# Substitutions in an antibody Fv against a Streptomyces carrier domain-containing protein

The starting design is an antibody Fv that sits against a largely helical face of a Streptomyces carrier domain-containing protein, mainly through its VH loops. All structures and binding outcomes here come from computation rather than experiment.

Target sequence, possibly one domain of the protein: MLNARESIEAEIVRLVQGAGGDAPALSLTTDLVGLGLTSLMFAELLIGMEMELGVDPFQGETSIVEMRTVGDLVTAYDDALAAASARA

Starting design: VH: QVQLVQSGAEVKKPGSSVKVSCKASGGSLRNYAISWVRQAPGQGLEYLGEVVPRYGVTNYNKKFKGRVTITADKSTSTAYMELSSLRSEDTAVYYCARTIIRRGNIKKDFDYWGQGTMVTVSS VL: DVVMTQSPLSLPVTLGQPASISCRSSQSLVNSNGINYLNWFQQRPGQSPRRLIYKASNRDSGVPDRFSGSGSGTDFTLKISRVEAEDVGVYYCMQGLYNPPTFGQGTKLEIK

Here is the predicted structure of the unmutated complex.
Amino acid sequence: MLNARESIEAEIVRLVQGAGGDAPALSLTTDLVGLGLTSLMFAELLIGMEMELGVDPFQGETSIVEMRTVGDLVTAYDDALAAASARA
Amino acid sequence: QVQLVQSGAEVKKPGSSVKVSCKASGGSLRNYAISWVRQAPGQGLEYLGEVVPRYGVTNYNKKFKGRVTITADKSTSTAYMELSSLRSEDTAVYYCARTIIRRGNIKKDFDYWGQGTMVTVSS
Amino acid sequence: DVVMTQSPLSLPVTLGQPASISCRSSQSLVNSNGINYLNWFQQRPGQSPRRLIYKASNRDSGVPDRFSGSGSGTDFTLKISRVEAEDVGVYYCMQGLYNPPTFGQGTKLEIK
């Protein structure tokens, strides 16, 4: 089972390669704008993460426009996963 | 069966702005992008940009960057397109159209269109 | 931007006869998955565009089977096997693969 970081990074690589790009080198500080994701690719990323991880951190108060880096995304999903476990 | 219902016709003076709305009725915009396409009288179709209402992410045709602002209000299932610094050549019918967003589908397909909004720019 | 070139731009057709519209793309529209991201739209007089064909050859729901799409890569064709009076309008091809999406100039189909 991949953790949230591993799942997010794998999906970003898949999307960039699917659009004809080279596999990016990713770190938590990688700027999302610099990855060349279009609005549709970014939406596809988020829908894919909801399918894989079972949570959507962006349906509440957390806004996608606040996300600058890969690390920001990882934190949002880790927080959503922790919240979902606490409700269970 | 989703319908995309647009706001009514507008007559504007050069240098002003126009804001056109596009509301989904009979369904949700949760997994859709809303794109804006215009058609000048007797002319072809031209893409302006899009928004994904669920996330608020946008994409613009670079030709219109700086003059076009596209937004969405997911609580009302409505997208908006605002065009500023209007000129007579901006006279056109403005359409909204949708694209479904699902894993493995990052391509624009415009499977459903609004009825169009005529914007006339005249002095 | 990807240039979409349609021919002919004006297409007078006798009722009941076939019609064929060509669309050529300046770049290949097939992705690594083998799918051609070429759509065809019909715009009847006074109406908004309606999608007829998606992914080069798939007819939309409610589109009569006299409409068919074919082609791959850079060269695509829309065919109407027997033109009817309600087919009058302008037909557009569009590529949806590259940003921005771009349309052909349109082909005006008329009954002569």
């Amino acid at each position: 089972m991949l953790n949230a970081r591993e799942s997010i990074e794998a999906e970003i690589v898949r999307l960039v390669q699917g659009a004809g790009g080279d596999a990016p080198a990713l770190s938590l500080t990688t700027d999302l704008v610099g990855l060349g994701l279009t609005s549709l690719m970014f939406a596809e990323l988020l829908i894919g993460m909801e399918m894989e991880l079972g949570v959507d951190p962006f349906q509440g108060e957390t806004s996608i426009v606040e996300m600058r880096t890969v690390g920001d995304l990882v934190t949002a999903y880790d927080d959503a996963l922790a919240a979902a476990s606490a409700r269970a | 069966q989703v319908q995309l219902v647009q706001s009514g016709a507008e007559v504007k003076k050069p240098g002003s702005s126009v804001k056109v709305s596009c509301k989904a009725s009979g369904g949700s915009l949760r997994n859709y992008a809303i794109s804006w396409v215009r058609q000048a009288p007797g002319q072809g179709l031209e893409y302006l940009g899009e928004v994904v209402p669920r996330y608020g992410v946008t994409n613009y045709n670079k030709k219109f960057k700086g003059r076009v602002t596209i937004t969405a209000d997911k609580s009302t299932s409505t997208a908006y397109m605002e065009l500023s610094s209007l000129r007579s050549e901006d006279t056109a019918v403005y359409y909204c159209a949708r694209t479904i967003i699902r894993r493995g589908n990052i391509k624009k397909d415009f499977d459903y269109w609004g009825q169009g909004t005529m914007v006339t720019v005249s002095s | 931007d990807v240039v979409m070139t349609q021919s002919p731009l004006s297409l007078p057709v006798t009722l009941g006869q076939p019609a064929s519209i060509s669309c050529r793309s300046s770049q290949s529209l097939v992705n690594s998955n083998g799918i051609n991201y070429l759509n065809w739209f019909q715009q009847r007089p006074g109406q908004s565009p309606r999608r007829l064909i998606y992914k080069a050859s798939n007819r939309d729901s409610g589109v009569p089977d006299r409409f068919s799409g074919s082609g791959s890569g850079t060269d695509f064709t829309l065919k109407i096997s027997r033109v009817e009076a309600e087919d009058v309008g302008v037909y557009y091809c569009m590529q949806g693969l590259y940003n921005p999406p771009t349309f052909g100039q349109g082909t005006k189909l008329e009954i002569k």

Numbering runs sequentially along each chain, and binder residues are marked VH or VL. In CDR-H2, VH Glu50 hydrogen-bonds to target Ser39, while VH Val52, Tyr55 and Val57 together cover target Ser39, Ala43, Leu46 and Phe58. CDR-H3 lies across target Leu40, Glu44 and Ile47. Salt bridges join VH Arg30 to target Glu50, VH Arg54 to target Glu50 and Asp56, and VH Arg103 to target Glu11 and Glu52.

## VH Y55T and N105Y

Following VH Y55T and N105Y, the complex shows severely impaired predicted binding. Beforehand, VH Tyr55 rests on target Ala43, Leu46 and Phe58, and VH Asn105 in CDR-H3 grazes target Glu44. The candidate cannot be placed reliably. Threonine is probably too small for this hydrophobic patch, although either substitution could be responsible.

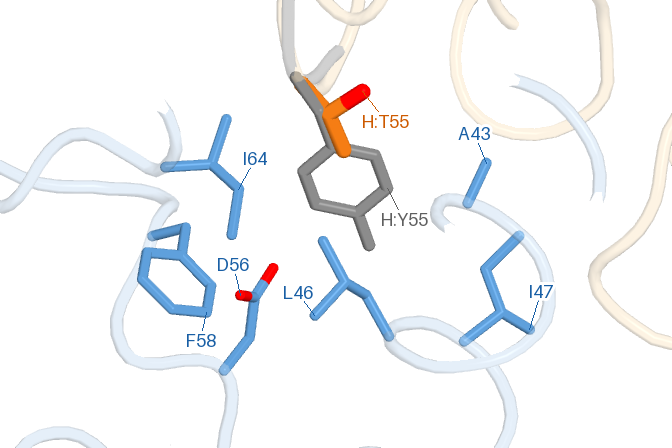
VH Y55T is overlaid on the earlier pose near target Ala43, Leu46 and Phe58, with the old side chain gray, the new one orange and target residues blue. Each close-up shows one of several predicted models, with close polar atoms joined by dashes; the discussion ignores those that don't recur across predictions.

## VH N59L

The VH N59L candidate's predicted affinity decreases. VH Asn59 in CDR-H2 only brushes target Ser39, and the leucine's placement is uncertain. A polar residue may better suit the neighborhood of that hydroxyl, but so faint a contact does not explain the loss.

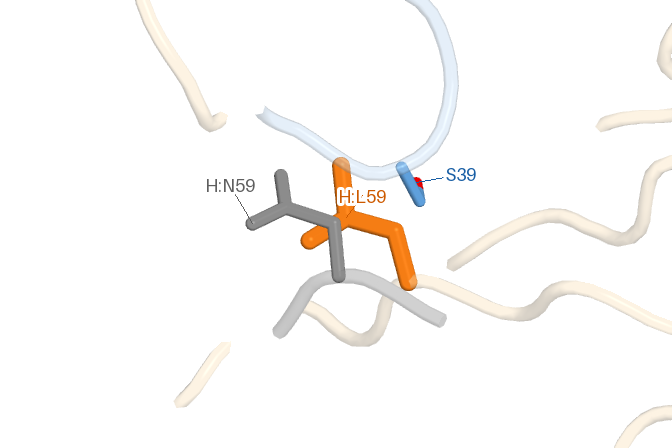
VH N59L is shown beside target Ser39.

## VH A33I and Y55R

VH A33I with Y55R seems to hurt modelled binding badly. VH Ala33 in CDR-H1 originally just reaches target Leu40, and no dependable pose emerges after the substitutions. Isoleucine may crowd that spot, and arginine would bring charge to the nonpolar patch under VH Tyr55.

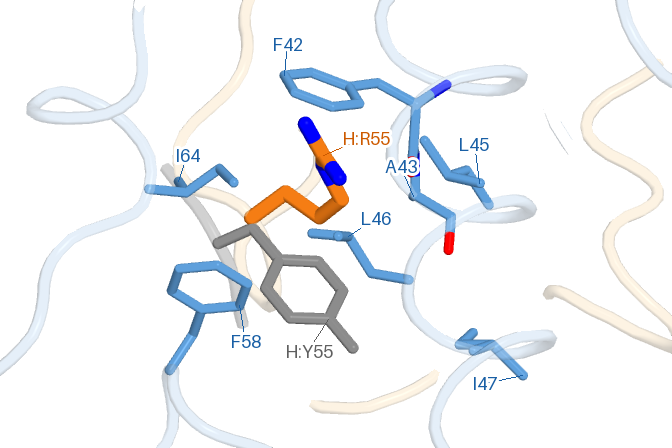
VH Y55R is overlaid on the earlier pose near target Ala43, Leu46 and Phe58.

## VH Y55G and R102F

Following VH Y55G and R102F, computed binding is far weaker. Glycine removes the ring covering target Ala43, Leu46 and Phe58, whereas VH Arg102 in CDR-H3 has only marginal contact with target Glu44 to lose. The missing ring is the likelier cause, but the new pose is unresolved and neither substitution is tested alone.

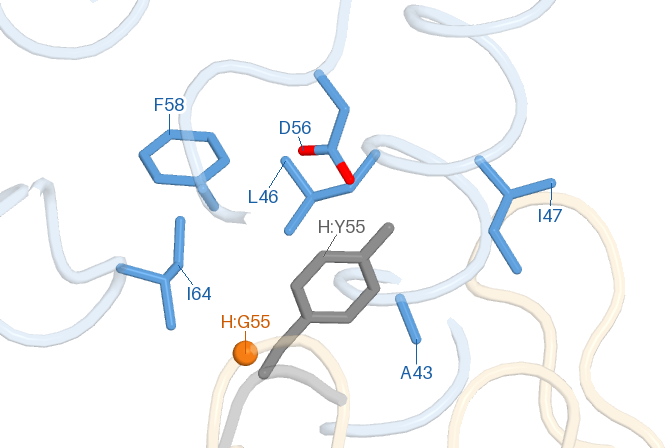
VH Y55G is overlaid on the earlier pose near target Ala43, Leu46 and Phe58.

## VH I106S

The VH I106S candidate's predicted affinity increases. In CDR-H3, VH Ile106 sets a nonpolar side chain against target Glu44. Serine hydrogen-bonds to that glutamate through both side chain and backbone, and also contacts target Met41. A small hydroxyl-bearing residue is plausibly the better partner for a carboxylate. This candidate becomes the best design so far.

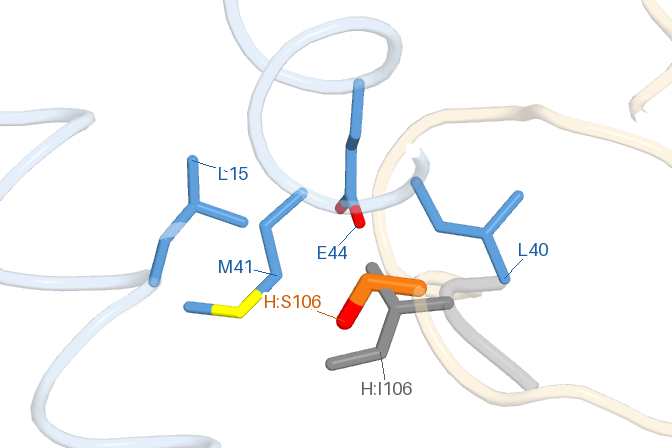
VH I106S is shown with target Leu40, Met41 and Glu44.

## VL N31Q

VL N31Q seems neutral for predicted binding. VL Asn31 in CDR-L1 hydrogen-bonds to the backbone of target Gly18, which the longer glutamine merely skims. The bond apparently contributes little, and the substitution is not kept.

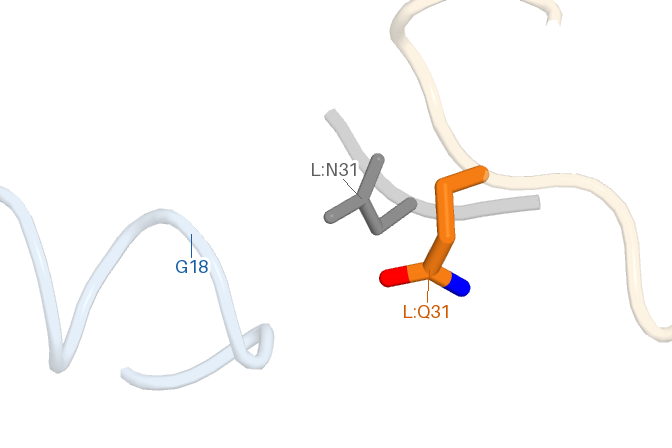
VL N31Q is shown beside target Gly18.

## VL S32Y

Following VL S32Y, the complex shows essentially unchanged computed binding. VL Ser32 in CDR-L1 scarcely reaches target Gln17 and Gly18, while tyrosine lies against both. Extra contact here seems to be worth little, so serine stays.

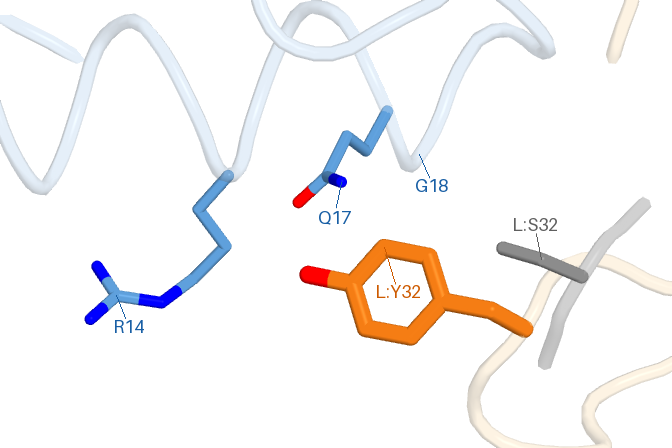
VL S32Y is shown with target Arg14, Gln17 and Gly18.

## VH T58Q

The VH T58Q candidate's expected affinity is maintained. Threonine and glutamine at this CDR-H2 position both make only glancing contact with target Ser39. The longer side chain finds no new partner and is not carried forward.

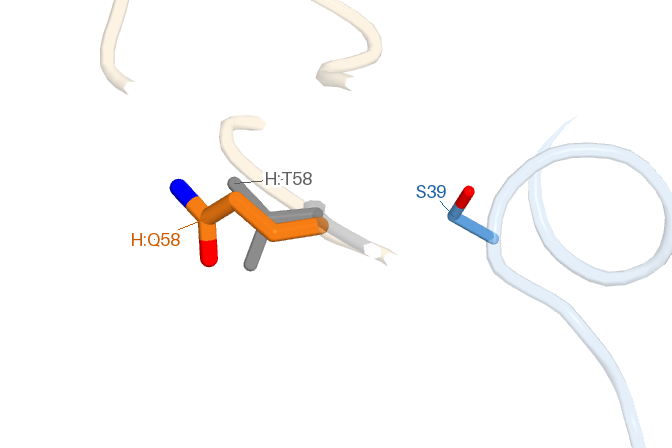
VH T58Q is shown beside target Ser39.

## VL N31L

VL N31L appears to leave modelled binding about the same. Leucine gives up the hydrogen bond to the target Gly18 backbone and hardly meets that residue. As with glutamine, this suggests the bond is dispensable. The best design so far keeps asparagine.

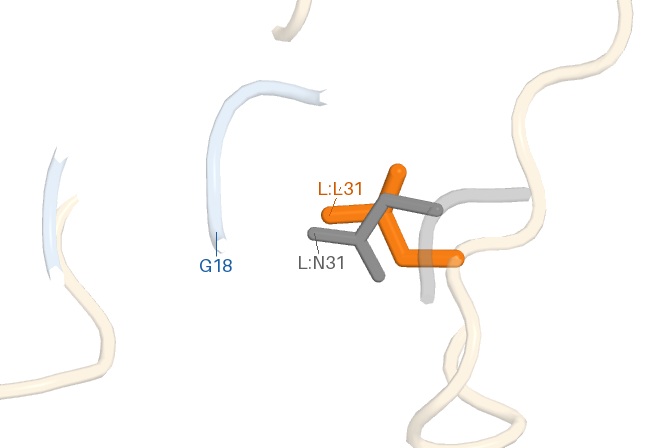
VL N31L is shown beside target Gly18.

## VH V52L and K107W

Following VH V52L and K107W, predicted binding is impaired. Beforehand, VH Val52 fits against target Ser39 and Ala43, and VH Lys107 in CDR-H3 lightly touches target Gly18 and Leu40. Both replacements are bulkier and could crowd the interface, but without a trustworthy pose the cause remains open.

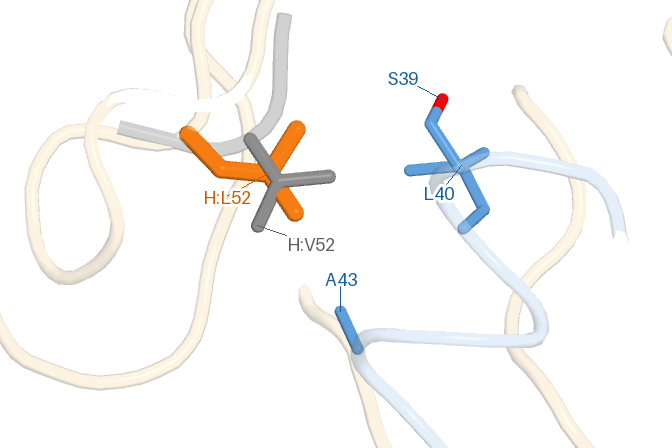
VH V52L is shown with target Ser39, Leu40 and Ala43.

## VH Y55F and T99D

With VH Y55F and T99D, the candidate's computed affinity holds roughly steady. VH Phe55 retains target Ala43 and Leu46 and exchanges target Phe58 for Ile47. In CDR-H3, VH Thr99 grazes target Leu40, whereas aspartate makes no consistent contact. The VL Asn31 hydrogen bond also disappears. The tyrosine hydroxyl seems unnecessary, though opposing effects could cancel. Neither substitution is kept from this candidate.

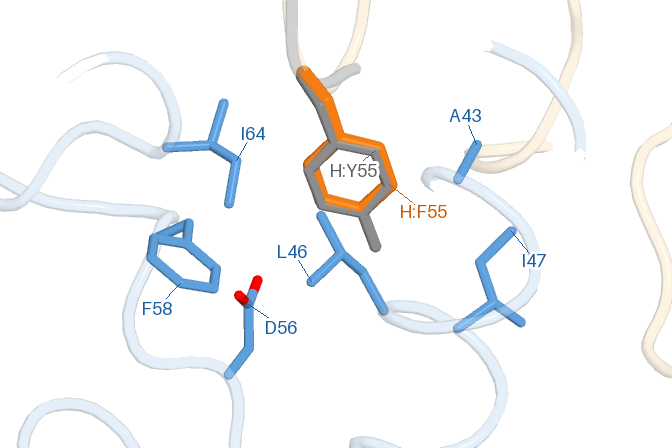
VH Y55F is shown with target Ala43, Leu46, Ile47 and Phe58.

## VH Y55L and S106Y

VH Y55L with S106Y is predicted to hurt binding greatly, and the candidate has no reliable pose. Leucine lacks the broad ring that covers target Ala43, Leu46 and Phe58, and tyrosine is probably too large to reproduce the hydrogen bonds between VH Ser106 and target Glu44. Either loss could dominate.

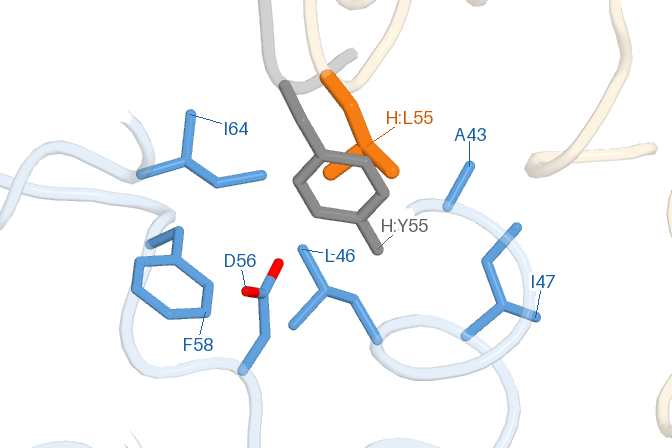
VH Y55L is shown with target Ala43, Leu46 and Phe58.

## VH Y55F and V57L

Following VH Y55F and V57L, the complex shows improved predicted binding. VH Phe55 keeps target Ala43, Leu46 and Phe58 and adds Ile47. Where VH Val57 contacts only target Ser39, leucine also reaches target Phe42, Ala43 and Ile64. Fuller coverage of this hydrophobic surface probably explains the gain, although neither substitution is isolated. Both join VH I106S in the best design so far.

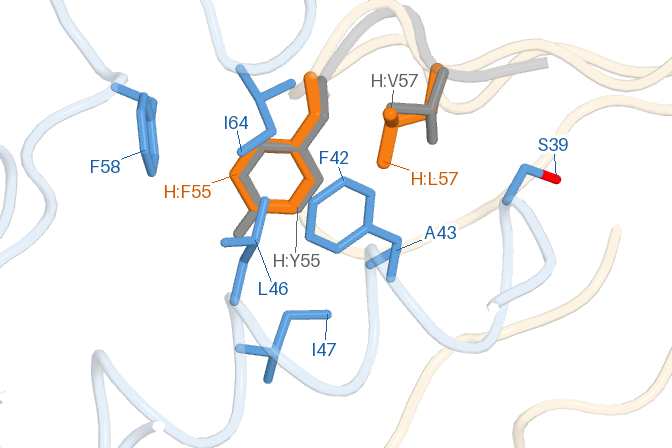
VH Y55F and V57L are shown with target Phe42, Ala43, Leu46, Phe58 and Ile64.

## VH K108Y

The VH K108Y candidate's modelled affinity increases. Both residues at this CDR-H3 position lie against target Leu40, but an uncharged ring may suit leucine better. Elsewhere, VH Phe55 gains target Ile64, VH Arg103 no longer sits near the like charge of target Arg14, and the VL Asn31 hydrogen bond is lost. Some of the benefit may therefore be indirect. The substitution is carried forward.

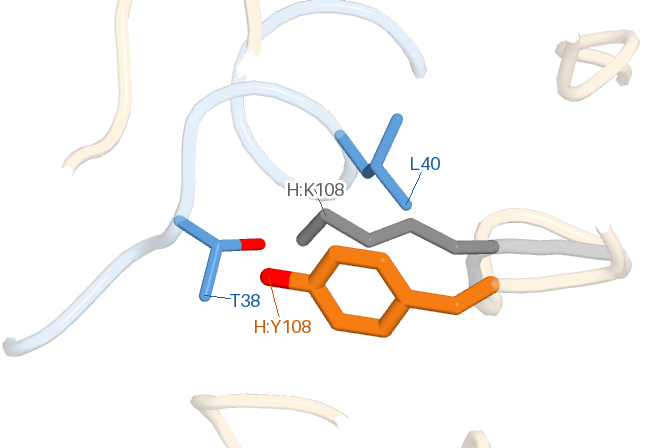
VH K108Y is shown with target Thr38 and Leu40.

## VH F55S

VH F55S seems to weaken computed binding sharply. Phenylalanine presses against target Ala43, Leu46, Phe58 and Ile64, while serine only skims target Leu46, Ile64 and Val65. VH Arg103 also returns to the vicinity of target Arg14. This single substitution is the clearest evidence that the patch favors a large hydrophobic side chain, and phenylalanine stays.

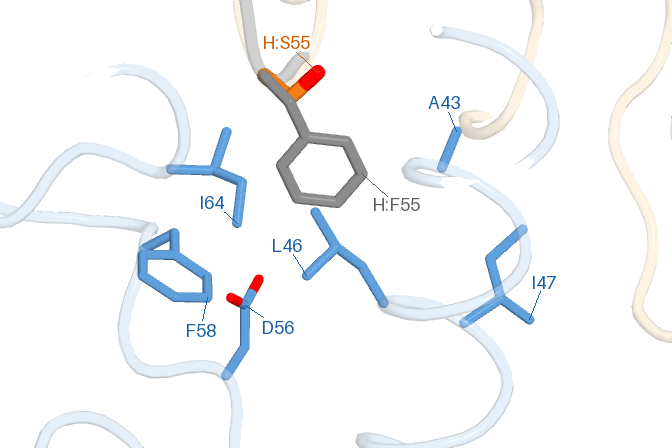
VH F55S is shown with target Ala43, Leu46, Phe58 and Ile64.

## VH A33Y and V52T

Following VH A33Y and V52T, predicted binding is weaker. VH Tyr33 contacts target Leu40 more fully than alanine does, but VH Thr52 loses valine's contact with target Ser39 and hardly reaches target Ala43. VH Phe55 trades target Ile64 for Ile47, and the hydrogen bond from VH Glu50 to target Ser39 gives way to a backbone bond from VH Thr58. VH Ile101 loses target Leu40, and VH Arg103 again approaches target Arg14. The rearrangement apparently costs more than it gains, and neither substitution is kept.

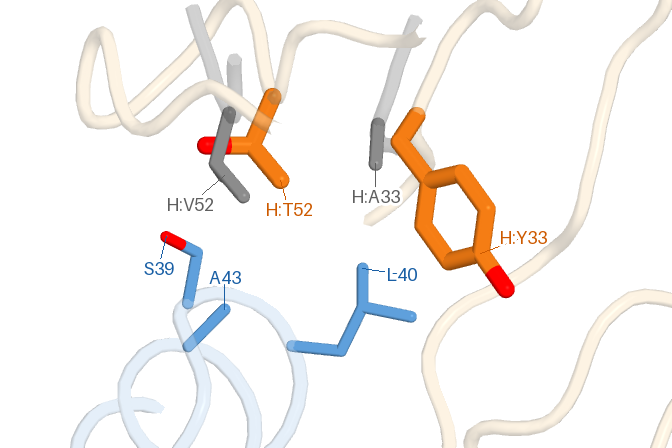
VH V52T and A33Y are shown with target Ser39, Leu40 and Ala43.

## The resulting design

The overall best design carries VH Y55F, V57L, I106S and K108Y. Its predicted binding is far better than that of the starting design, and its interface is modelled with confidence.

Final sequence: VH: QVQLVQSGAEVKKPGSSVKVSCKASGGSLRNYAISWVRQAPGQGLEYLGEVVPRFGLTNYNKKFKGRVTITADKSTSTAYMELSSLRSEDTAVYYCARTIIRRGNSKYDFDYWGQGTMVTVSS VL: DVVMTQSPLSLPVTLGQPASISCRSSQSLVNSNGINYLNWFQQRPGQSPRRLIYKASNRDSGVPDRFSGSGSGTDFTLKISRVEAEDVGVYYCMQGLYNPPTFGQGTKLEIK

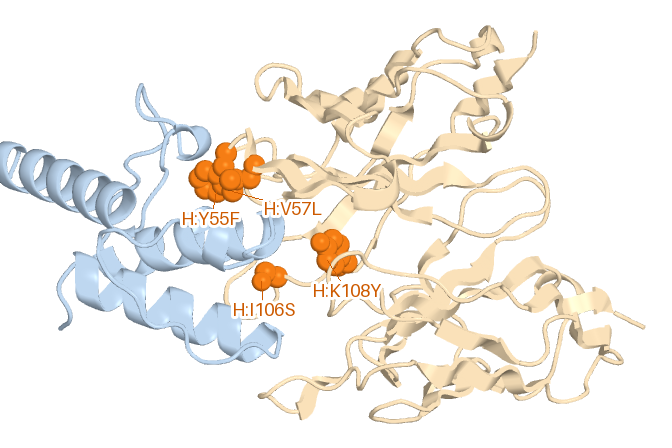
The whole final complex is shown with the target pale blue, the binder pale orange and the side chains that differ from the start as orange spheres.

## What the predictions favor

The predictions favor broad hydrophobic coverage of the target's helical face. An aromatic ring at VH position 55 and leucine at VH 57 together cover target Phe42, Ala43, Leu46, Phe58 and Ile64. Compact VH Val52 sits on target Ser39 and Ala43, while VH Ile101 and Tyr108 cover target Leu40.

Around this center, the predictions favor matched polar groups, notably a small hydrogen-bond donor at VH 106 facing target Glu44. VH Arg30, Arg54 and Arg103 retain salt bridges to acidic target residues, although no candidate tests them directly. The substitutions tried at VL 31, VL 32 and VH 58 make little difference.

The main things to avoid are a small polar residue at VH 55 and leucine at VH 59. Glycine, arginine or leucine at VH 55, replacement of VH Val52, and added bulk at VH 33 or 106 also accompany weaker predicted binding, but that evidence comes only from paired substitutions.